Biochemist: What is the target, and where does the binder sit?

Structural biologist: It is a cytidyltransferase-like domain-containing protein. The site combines loops near its N-terminus with a tyrosine-rich stretch toward its C-terminus. All structures and binding effects here are computed, with no experimental measurement behind them.

Biochemist: The target sequence is MTKVMLFGTFDILHPGHEYVFKQARRYGDHLTVVIARDATVLKIKKHCPVNSEKERVKNLKKTGLVNKVVLGNLGDKLVVVKKAKPNIIVLGYDQNNFIDELRAEFPKIKIVRLKSYYPKKYKSSLMTNYEKNSATHRHHQ

The starting design, a 68-residue minibinder, is GMSEEELLEEALERFREMFREAGLEPYFEKFKGYAKMNFYKVKRLMPGLSDKEVLEVVDQIAKDTFFH

Folding the sequences together gives this model.
Amino acid sequence: MTKVMLFGTFDILHPGHEYVFKQARRYGDHLTVVIARDATVLKIKKHCPVNSEKERVKNLKKTGLVNKVVLGNLGDKLVVVKKAKPNIIVLGYDQNNFIDELRAEFPKIKIVRLKSYYPKKYKSSLMTNYEKNSATHRHHQ
Amino acid sequence: GMSEEELLEEALERFREMFREAGLEPYFEKFKGYAKMNFYKVKRLMPGLSDKEVLEVVDQIAKDTFFH
């Protein structure tokens, strides 16, 4: 079993996130997603998420694209890595702060970088019900 | 500087560009309400920011909400 782990806030989900999860699943057969705590997001980003950590966990589980969803630690963010012992960690290109720490502590874990980019030719095959529920009615009256 | 309405339109155009670069431009209309809400929150809660700083903060909140 090849265990893959990735990290994020995953506040408001969209097909770009589903694409990233599908790409991460190509590296292994078990995907764990670590969701940032509300307090962690506030401390680092200086604003609260739209959805609470409980709602973000619930919403992510509903996608059916992730094997395990866990909350990150408030202190040492490496605790979840030490416990799960993933073979591969997937990071976005904006997660540079974490790379050096991971390489120093876990030199045997393979680190993969994924863009959030989503090729146009695959959009329709990855789309959700977002198109059926046009946001224009809620914002344009 | 820019009027509030002009600054909002610039913030929304920058938000559209984020979705375009991600290949998600058709979803901009669905989510633009969040960018608008965040713009007014930033203006209300951080009244000392320049126009440039408002746009940068709104951009960062959008990136955190949709792309992290």
């Amino acid at each position: 079993m090849t265990k893959v782990m990735l990290f994020g806030t995953f506040d408001i989900l969209h097909p770009g996130h589903e694409y990233v999860f599908k790409q991460a699943r190509r590296y292994g057969d078990h995907l764990t997603v670590v969701i940032a705590r509300d307090a962690t997001v506030l401390k680092i980003k200086k604003h609260c998420p739209v959805n609470s950590e409980k709602e973000r966990v619930k919403n992510l589980k509903k996608t059916g694209l992730v094997n395990k969803v866990v909350l990150g630690n408030l202190g040492d963010k490496l605790v979840v890595v030490k416990k799960a012992k993933p073979n591969i960690i997937v990071l976005g290109y904006d997660q540079n702060n974490f790379i050096d720490e991971l390489r120093a502590e876990f030199p045997k874990i393979k680190i993969v970088r994924l863009k959030s980019y989503y090729p146009k030719k695959y959009k329709s095959s990855l789309m959700t019900n977002y198109e059926k529920n046009s946001a224009t009615h809620r914002h344009h009256q | 500087g820019m009027s509030e309405e002009e600054l909002l339109e610039e913030a929304l155009e920058r938000f559209r560009e984020m979705f375009r670069e991600a290949g998600l431009e058709p979803y901009f209309e669905k989510f633009k309400g969040y960018a608008k809400m965040n713009f007014y929150k930033v203006k209300r809660l951080m009244p000392g920011l320049s126009d440039k700083e408002v746009l940068e903060v709104v951009d960062q909140i959008a990136k955190d909400t949709f792309f992290h």

The first mutant makes F31->Y in the binder's second helix and K63->Y in its third. What do the old residues touch?

Structural biologist: F31 rests against target I12 and Y130, while K63 has no stable partner. The pair is predicted to boost binding greatly. The pose shifts: Y31 lies against target I12 and H14 and hydrogen-bonds to the L13 backbone, while Y63 meets target P119, K120 and K121. Either tyrosine could be responsible, and both carry forward.

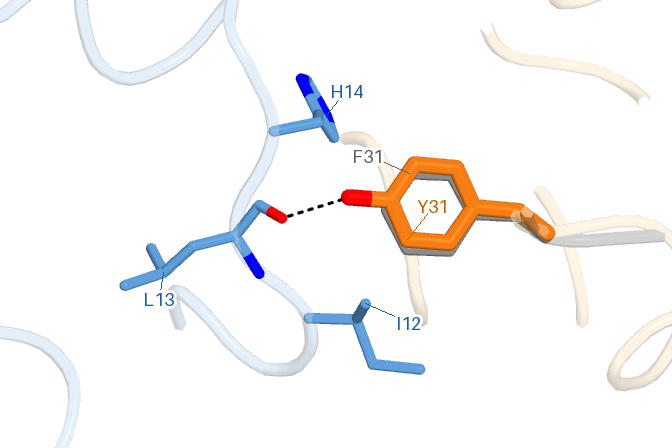
F31->Y by target I12, L13 and H14, with the old side chain gray, the new one orange and target residues blue. Only one of the repeated predictions is pictured each time, with dashes for its possible hydrogen bonds; some don't hold up in repeat predictions, and the text doesn't count them.

Biochemist: On that background, what about K41->D, Q60->S and F67->Y?

Structural biologist: K41 grazes target Y130. Q60 lies along target Y122, K123 and M127 and hydrogen-bonds to the S124 backbone, and F67 contacts target H14, Y118 and P119. The calculation strongly disfavors this mutant against the best design so far, and finds no reliable pose. Serine may be too short to replace Q60, but the changes cannot be separated.

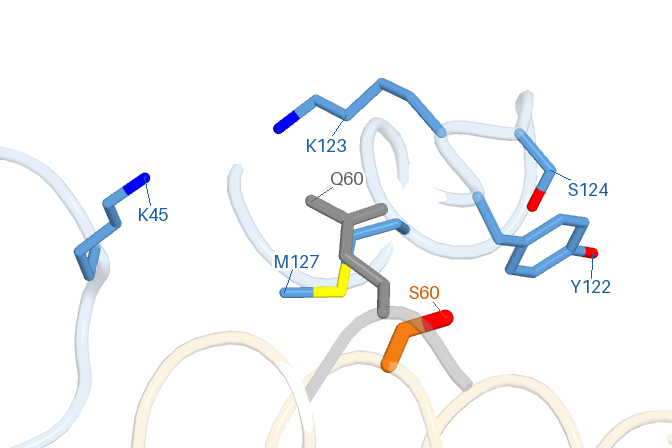
Q60->S with target K45, Y122, K123, S124 and M127.

Biochemist: And L45->Q, in the second helix?

Structural biologist: Binder L45 sits against target Y130, N133, S134 and H137, with a backbone hydrogen bond to N133. The change is predicted to weaken binding. Glutamine only brushes those residues, so it probably gives up leucine's nonpolar packing without gaining a polar partner.

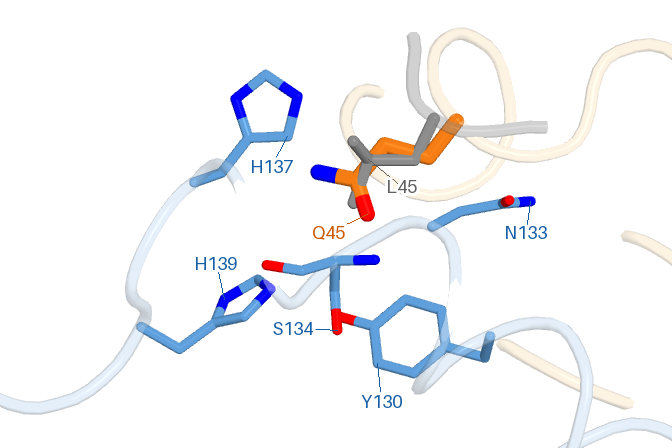
L45->Q with target Y130, N133, S134, H137 and H139.

Biochemist: Suppose we combine M18->F, E56->D and F66->L.

Structural biologist: M18, in the first helix, touches target P119, and E56 skims target S124 and L126. F66 nestles against target I12 and H14, its backbone hydrogen-bonding to H14 and H17. This mutant is much less likely to bind, by the model, which cannot place it confidently. Losing the F66 ring is one possible cause.

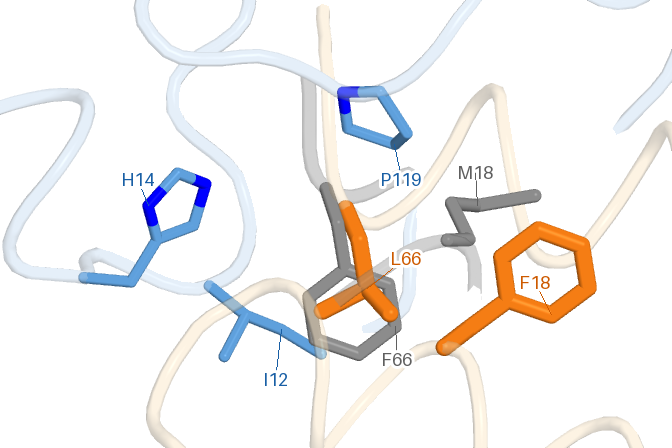
F66->L and M18->F with target I12, H14 and P119.

Biochemist: What does E53->I do?

Structural biologist: E53, in the third helix, leans on target L126. Replacing it is predicted to be very damaging. Isoleucine keeps no steady contact, and binder L45 loses its contacts with target Y130, N133 and S134. A nonpolar residue might seem to suit a leucine neighbor, but this shorter, branched one may lack glutamate's reach.

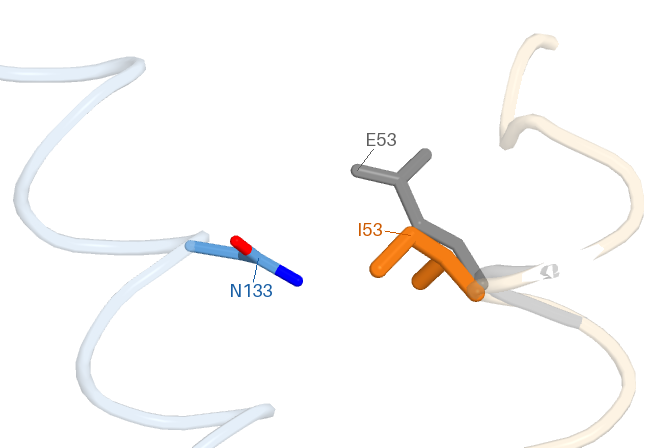
E53->I, shown with target N133.

Biochemist: How about Q60->M alone?

Structural biologist: Q60 pairs its packing on target Y122, K123 and M127 with the hydrogen bond to S124. Methionine is predicted to diminish binding sharply. It touches the same side chains but lacks the bond, which suggests that glutamine's amide matters beyond the space it fills.

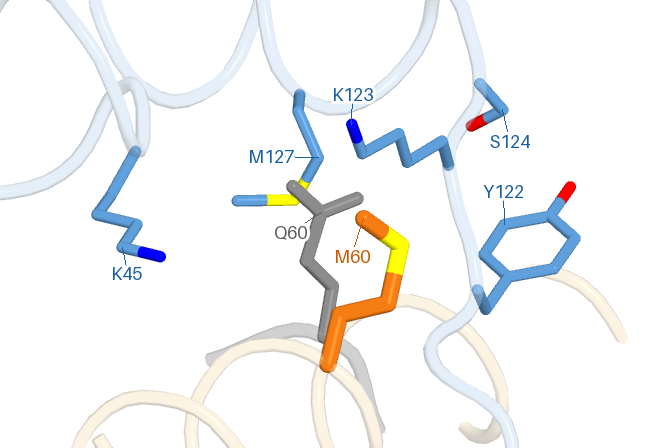
Q60->M with target K45, Y122, K123, S124 and M127.

Biochemist: Take M18->F, E21->A and I61->L together.

Structural biologist: M18 and E21 both contact target P119, while I61 sits among target H47, M127 and Y130. The set is heavily disfavored by the calculation. F18 adds target Y117, A21 trades P119 for Y117, and L61 keeps the same neighbors. Binder L49 loses target L126, but the contacts hardly explain so large a drop.

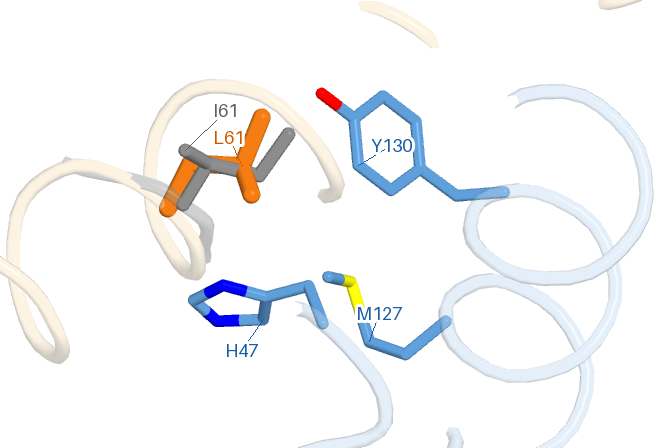
I61->L with target H47, M127 and Y130.

Biochemist: What happens with Y31->N?

Structural biologist: Y31 has its ring against target I12 and H14 and bonds to the L13 backbone. Asparagine is predicted to weaken binding severely, and no dependable pose emerges. It can form hydrogen bonds, but is probably too small to cover that surface or reach that backbone.

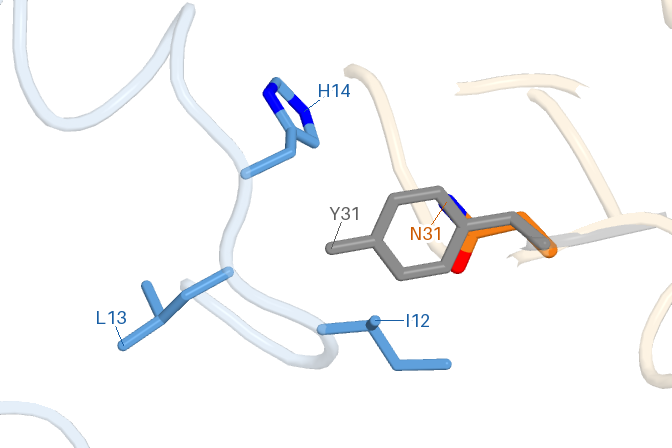
Y31->N with target I12, L13 and H14.

Biochemist: And D64->E, in the third helix?

Structural biologist: D64 lies against target K45 and H47, hydrogen-bonding to the histidine. By the model, the mutant is far less likely to bind. Glutamate still touches target K45 but loses H47. The charge is unchanged, so the extra methylene probably carries the carboxylate out of position.

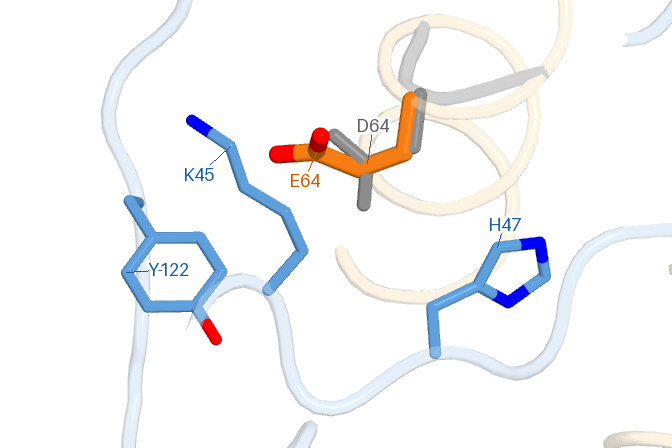
D64->E with target K45, H47 and Y122.

Biochemist: Consider E21->K, K41->R and L45->V.

Structural biologist: E21 contacts target P119, K41 grazes target Y130, and L45 covers target Y130, N133, S134 and H137. Together they are predicted to diminish binding substantially. K21 only brushes Y117, R41 remains marginal, and V45 loses S134. Binder M18 also loses P119, so several weakened contacts may add up.

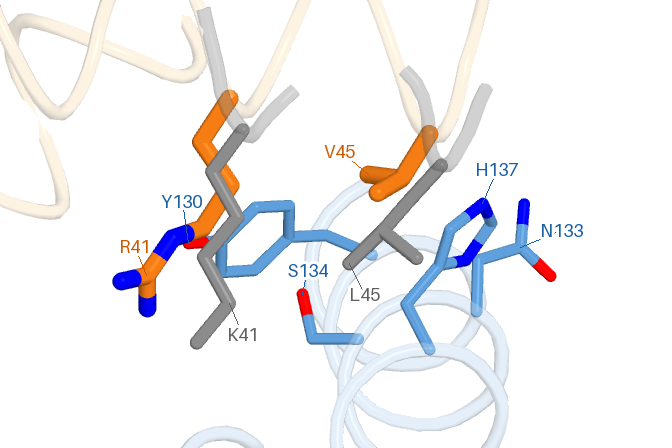
L45->V and K41->R with target Y130, N133, S134 and H137.

Biochemist: What about R44->Q?

Structural biologist: R44, in the second helix, hydrogen-bonds to target H137. The calculation disfavors the change. Glutamine makes only glancing contact there, presumably because it is too short to keep the bond.

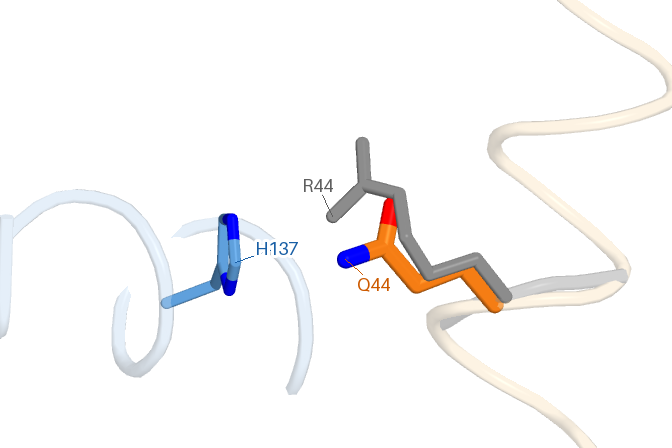
R44->Q with target H137.

Biochemist: How do L49->M, Q60->A and D64->I fare?

Structural biologist: L49, in a binder loop, touches target L126, while Q60 and D64 hydrogen-bond to target S124 and H47. The combination is predicted to be highly damaging, and its pose is uncertain. Neither alanine nor isoleucine can make those side-chain bonds, which fits the single changes at 60 and 64, though M49 may contribute.

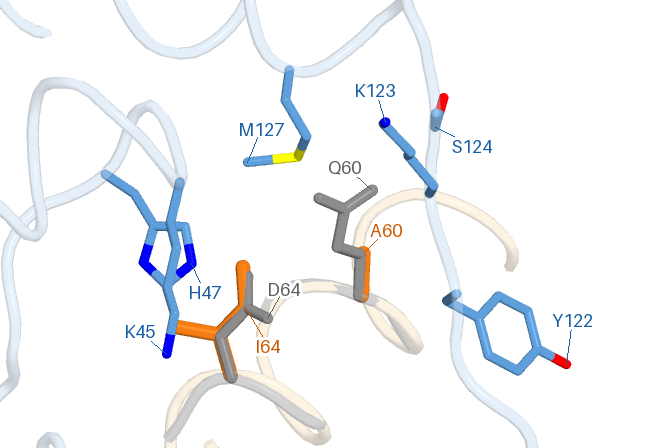
Q60->A and D64->I with target K45, H47, Y122, K123, S124 and M127.

Biochemist: And E21->Q with L24->F?

Structural biologist: E21 rests on target P119, and L24, in the second helix, on target H14 and P15. Binding is predicted to weaken markedly. Q21 scarcely reaches Y117, F24 moves to P15 and G16, and binder Q60 loses target K123. The bulkier ring may nudge the binder out of place, but neither change is isolated.

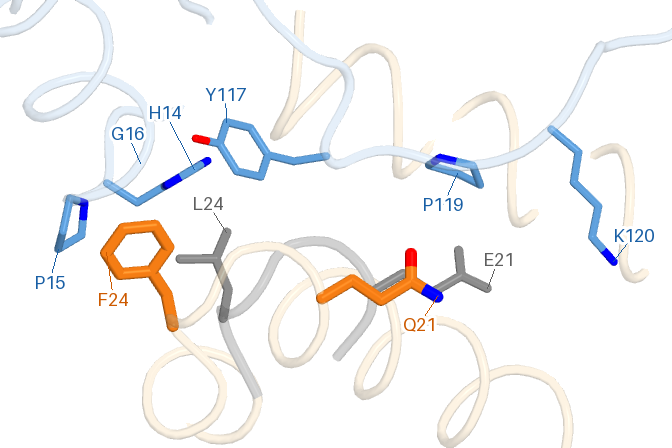
L24->F and E21->Q with target H14, P15, G16, Y117, P119 and K120.

Biochemist: What of M18->A with Y63->W?

Structural biologist: Both old residues touch target P119, and Y63 extends to K120 and K121. This pair makes the design much less likely to bind, by the model, and leaves no trustworthy pose. Alanine might leave a gap, or tryptophan might crowd the target loop.

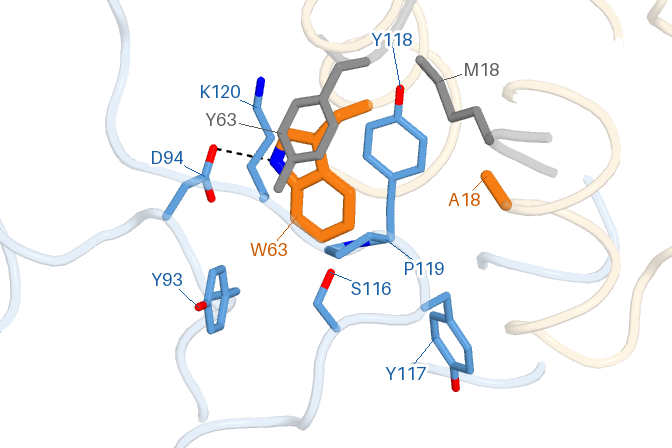
Y63->W and M18->A with target Y93, D94, S116, Y117, Y118, P119 and K120.

Biochemist: Now take E9->Q, N38->H and L45->K.

Structural biologist: E9 and N38 have no steady target partners, while L45 lies against target Y130, N133, S134 and H137. The calculation favors this mutant, and all three changes carry forward. Q9 stays out of contact, and H38 brushes target V50. Binder K45 keeps the Y130 contact and forms a salt bridge with target E131. Lysine offers a nonpolar stem and a charged tip, a plausible explanation, though it is not tested alone.

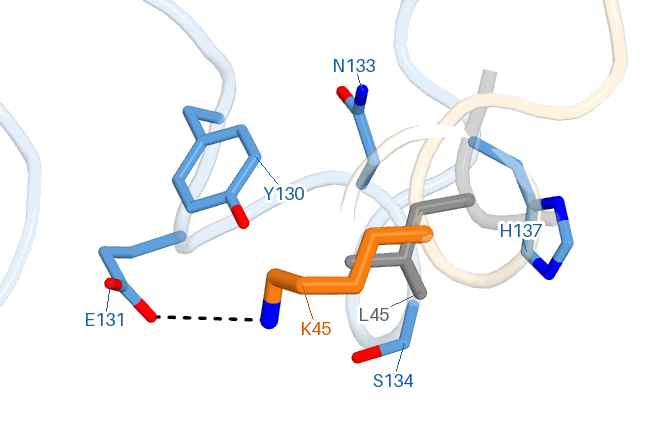
L45->K with target Y130, E131, N133, S134 and H137.

Biochemist: From there, what does H68->G do at the binder's C-terminus?

Structural biologist: H68 makes backbone hydrogen bonds with target T9 and F10, and both touches and hydrogen-bonds to target K45 and D94. Glycine is predicted to strengthen binding, so it is kept. It only skims target G8, T9 and F10, but binder D64 gains a salt bridge with target K45, and binder L24 and K41 pick up target P15 and Y130. Removing the histidine may let the rest settle better.

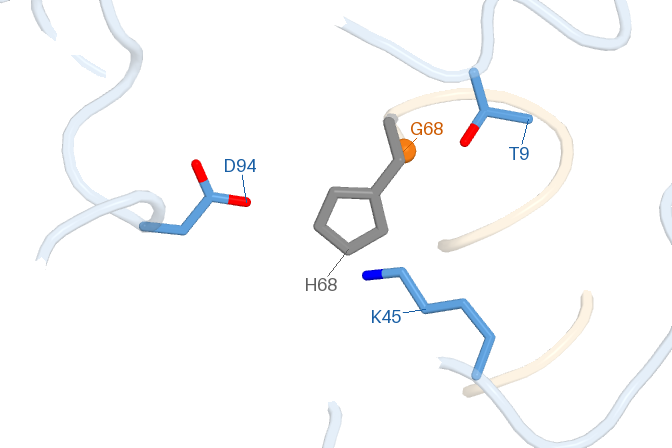
H68->G with target T9, K45 and D94.

Biochemist: What about F19->M, Y31->F and A35->V?

Structural biologist: F19 and A35 have no lasting target contact, while Y31 engages target I12, H14 and the L13 backbone. Against the best design so far, this is predicted to be very damaging. F31 keeps only I12, and binder Y34 and M37 lose target I12 and V50. The missing hydroxyl is a suspect, but M19 and V35, still away from the target, could disturb the binder's own packing.

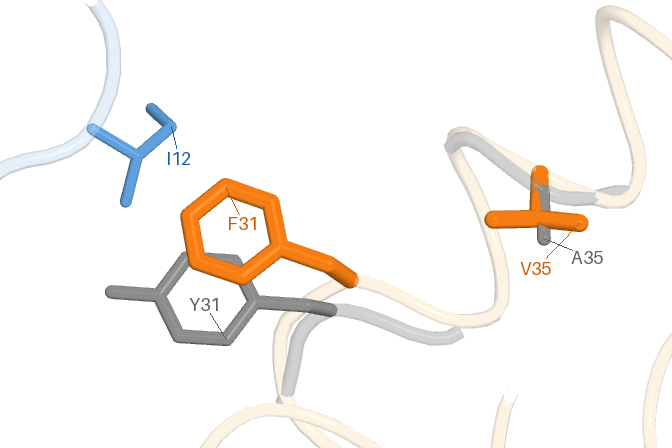
Y31->F and A35->V with target I12.

Biochemist: And Y31->F with K45->E and Y63->K?

Structural biologist: Y31 bonds to the target L13 backbone, binder K45 engages target Y130 and E131, and Y63 now lies against target Y118 and Y122. The mutant is predicted to diminish binding. The pose shifts, F31 keeps I12 and H14 without the hydrogen bond, and E45 and K63 have no stable partners. Target E131 may repel the new glutamate, though any of these losses could matter.

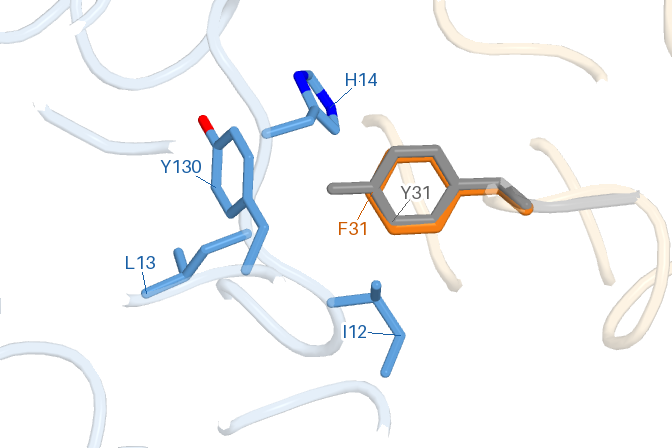
Y31->F with target I12, L13, H14 and Y130.

Biochemist: Which design comes out best overall?

Structural biologist: The one carrying E9->Q, F31->Y, N38->H, L45->K, K63->Y and H68->G. It has a confidently modelled interface and is predicted to be far more likely to bind than the start.

Its sequence is GMSEEELLQEALERFREMFREAGLEPYFEKYKGYAKMHFYKVKRKMPGLSDKEVLEVVDQIAYDTFFG

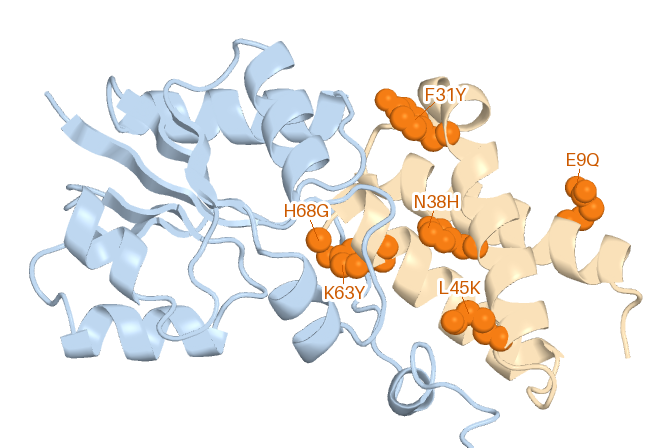
The final complex, with the target pale blue, the binder pale orange and side chains that differ from the start as orange spheres.

Biochemist: So what does this target want from a binder?

Structural biologist: The predictions favor aromatic cover for target I12 and H14, supplied by binder Y31 and F66, with Y31 also bonding to the L13 backbone. Binder Y63 and F67 bring rings to target Y118, and I61 sits among target H47, M127 and Y130.

They also favor precisely sized polar residues: glutamine at binder position 60 for the target S124 backbone, and aspartate at 64 for target K45 and H47. Long side chains suit the edges, with glutamate at 53 against target L126, arginine at 44 and, less certainly, lysine at 45 by target Y130 and E131. Glycine is preferred to histidine at 68.

The calculations argue against shrinking Y31, lengthening D64, making Q60 or E53 nonpolar, or putting glutamine at 44 or 45. The cautions against phenylalanine at 24 or 31, glutamate at 45 and tryptophan at 63 are softer, because those are only disfavored alongside other changes.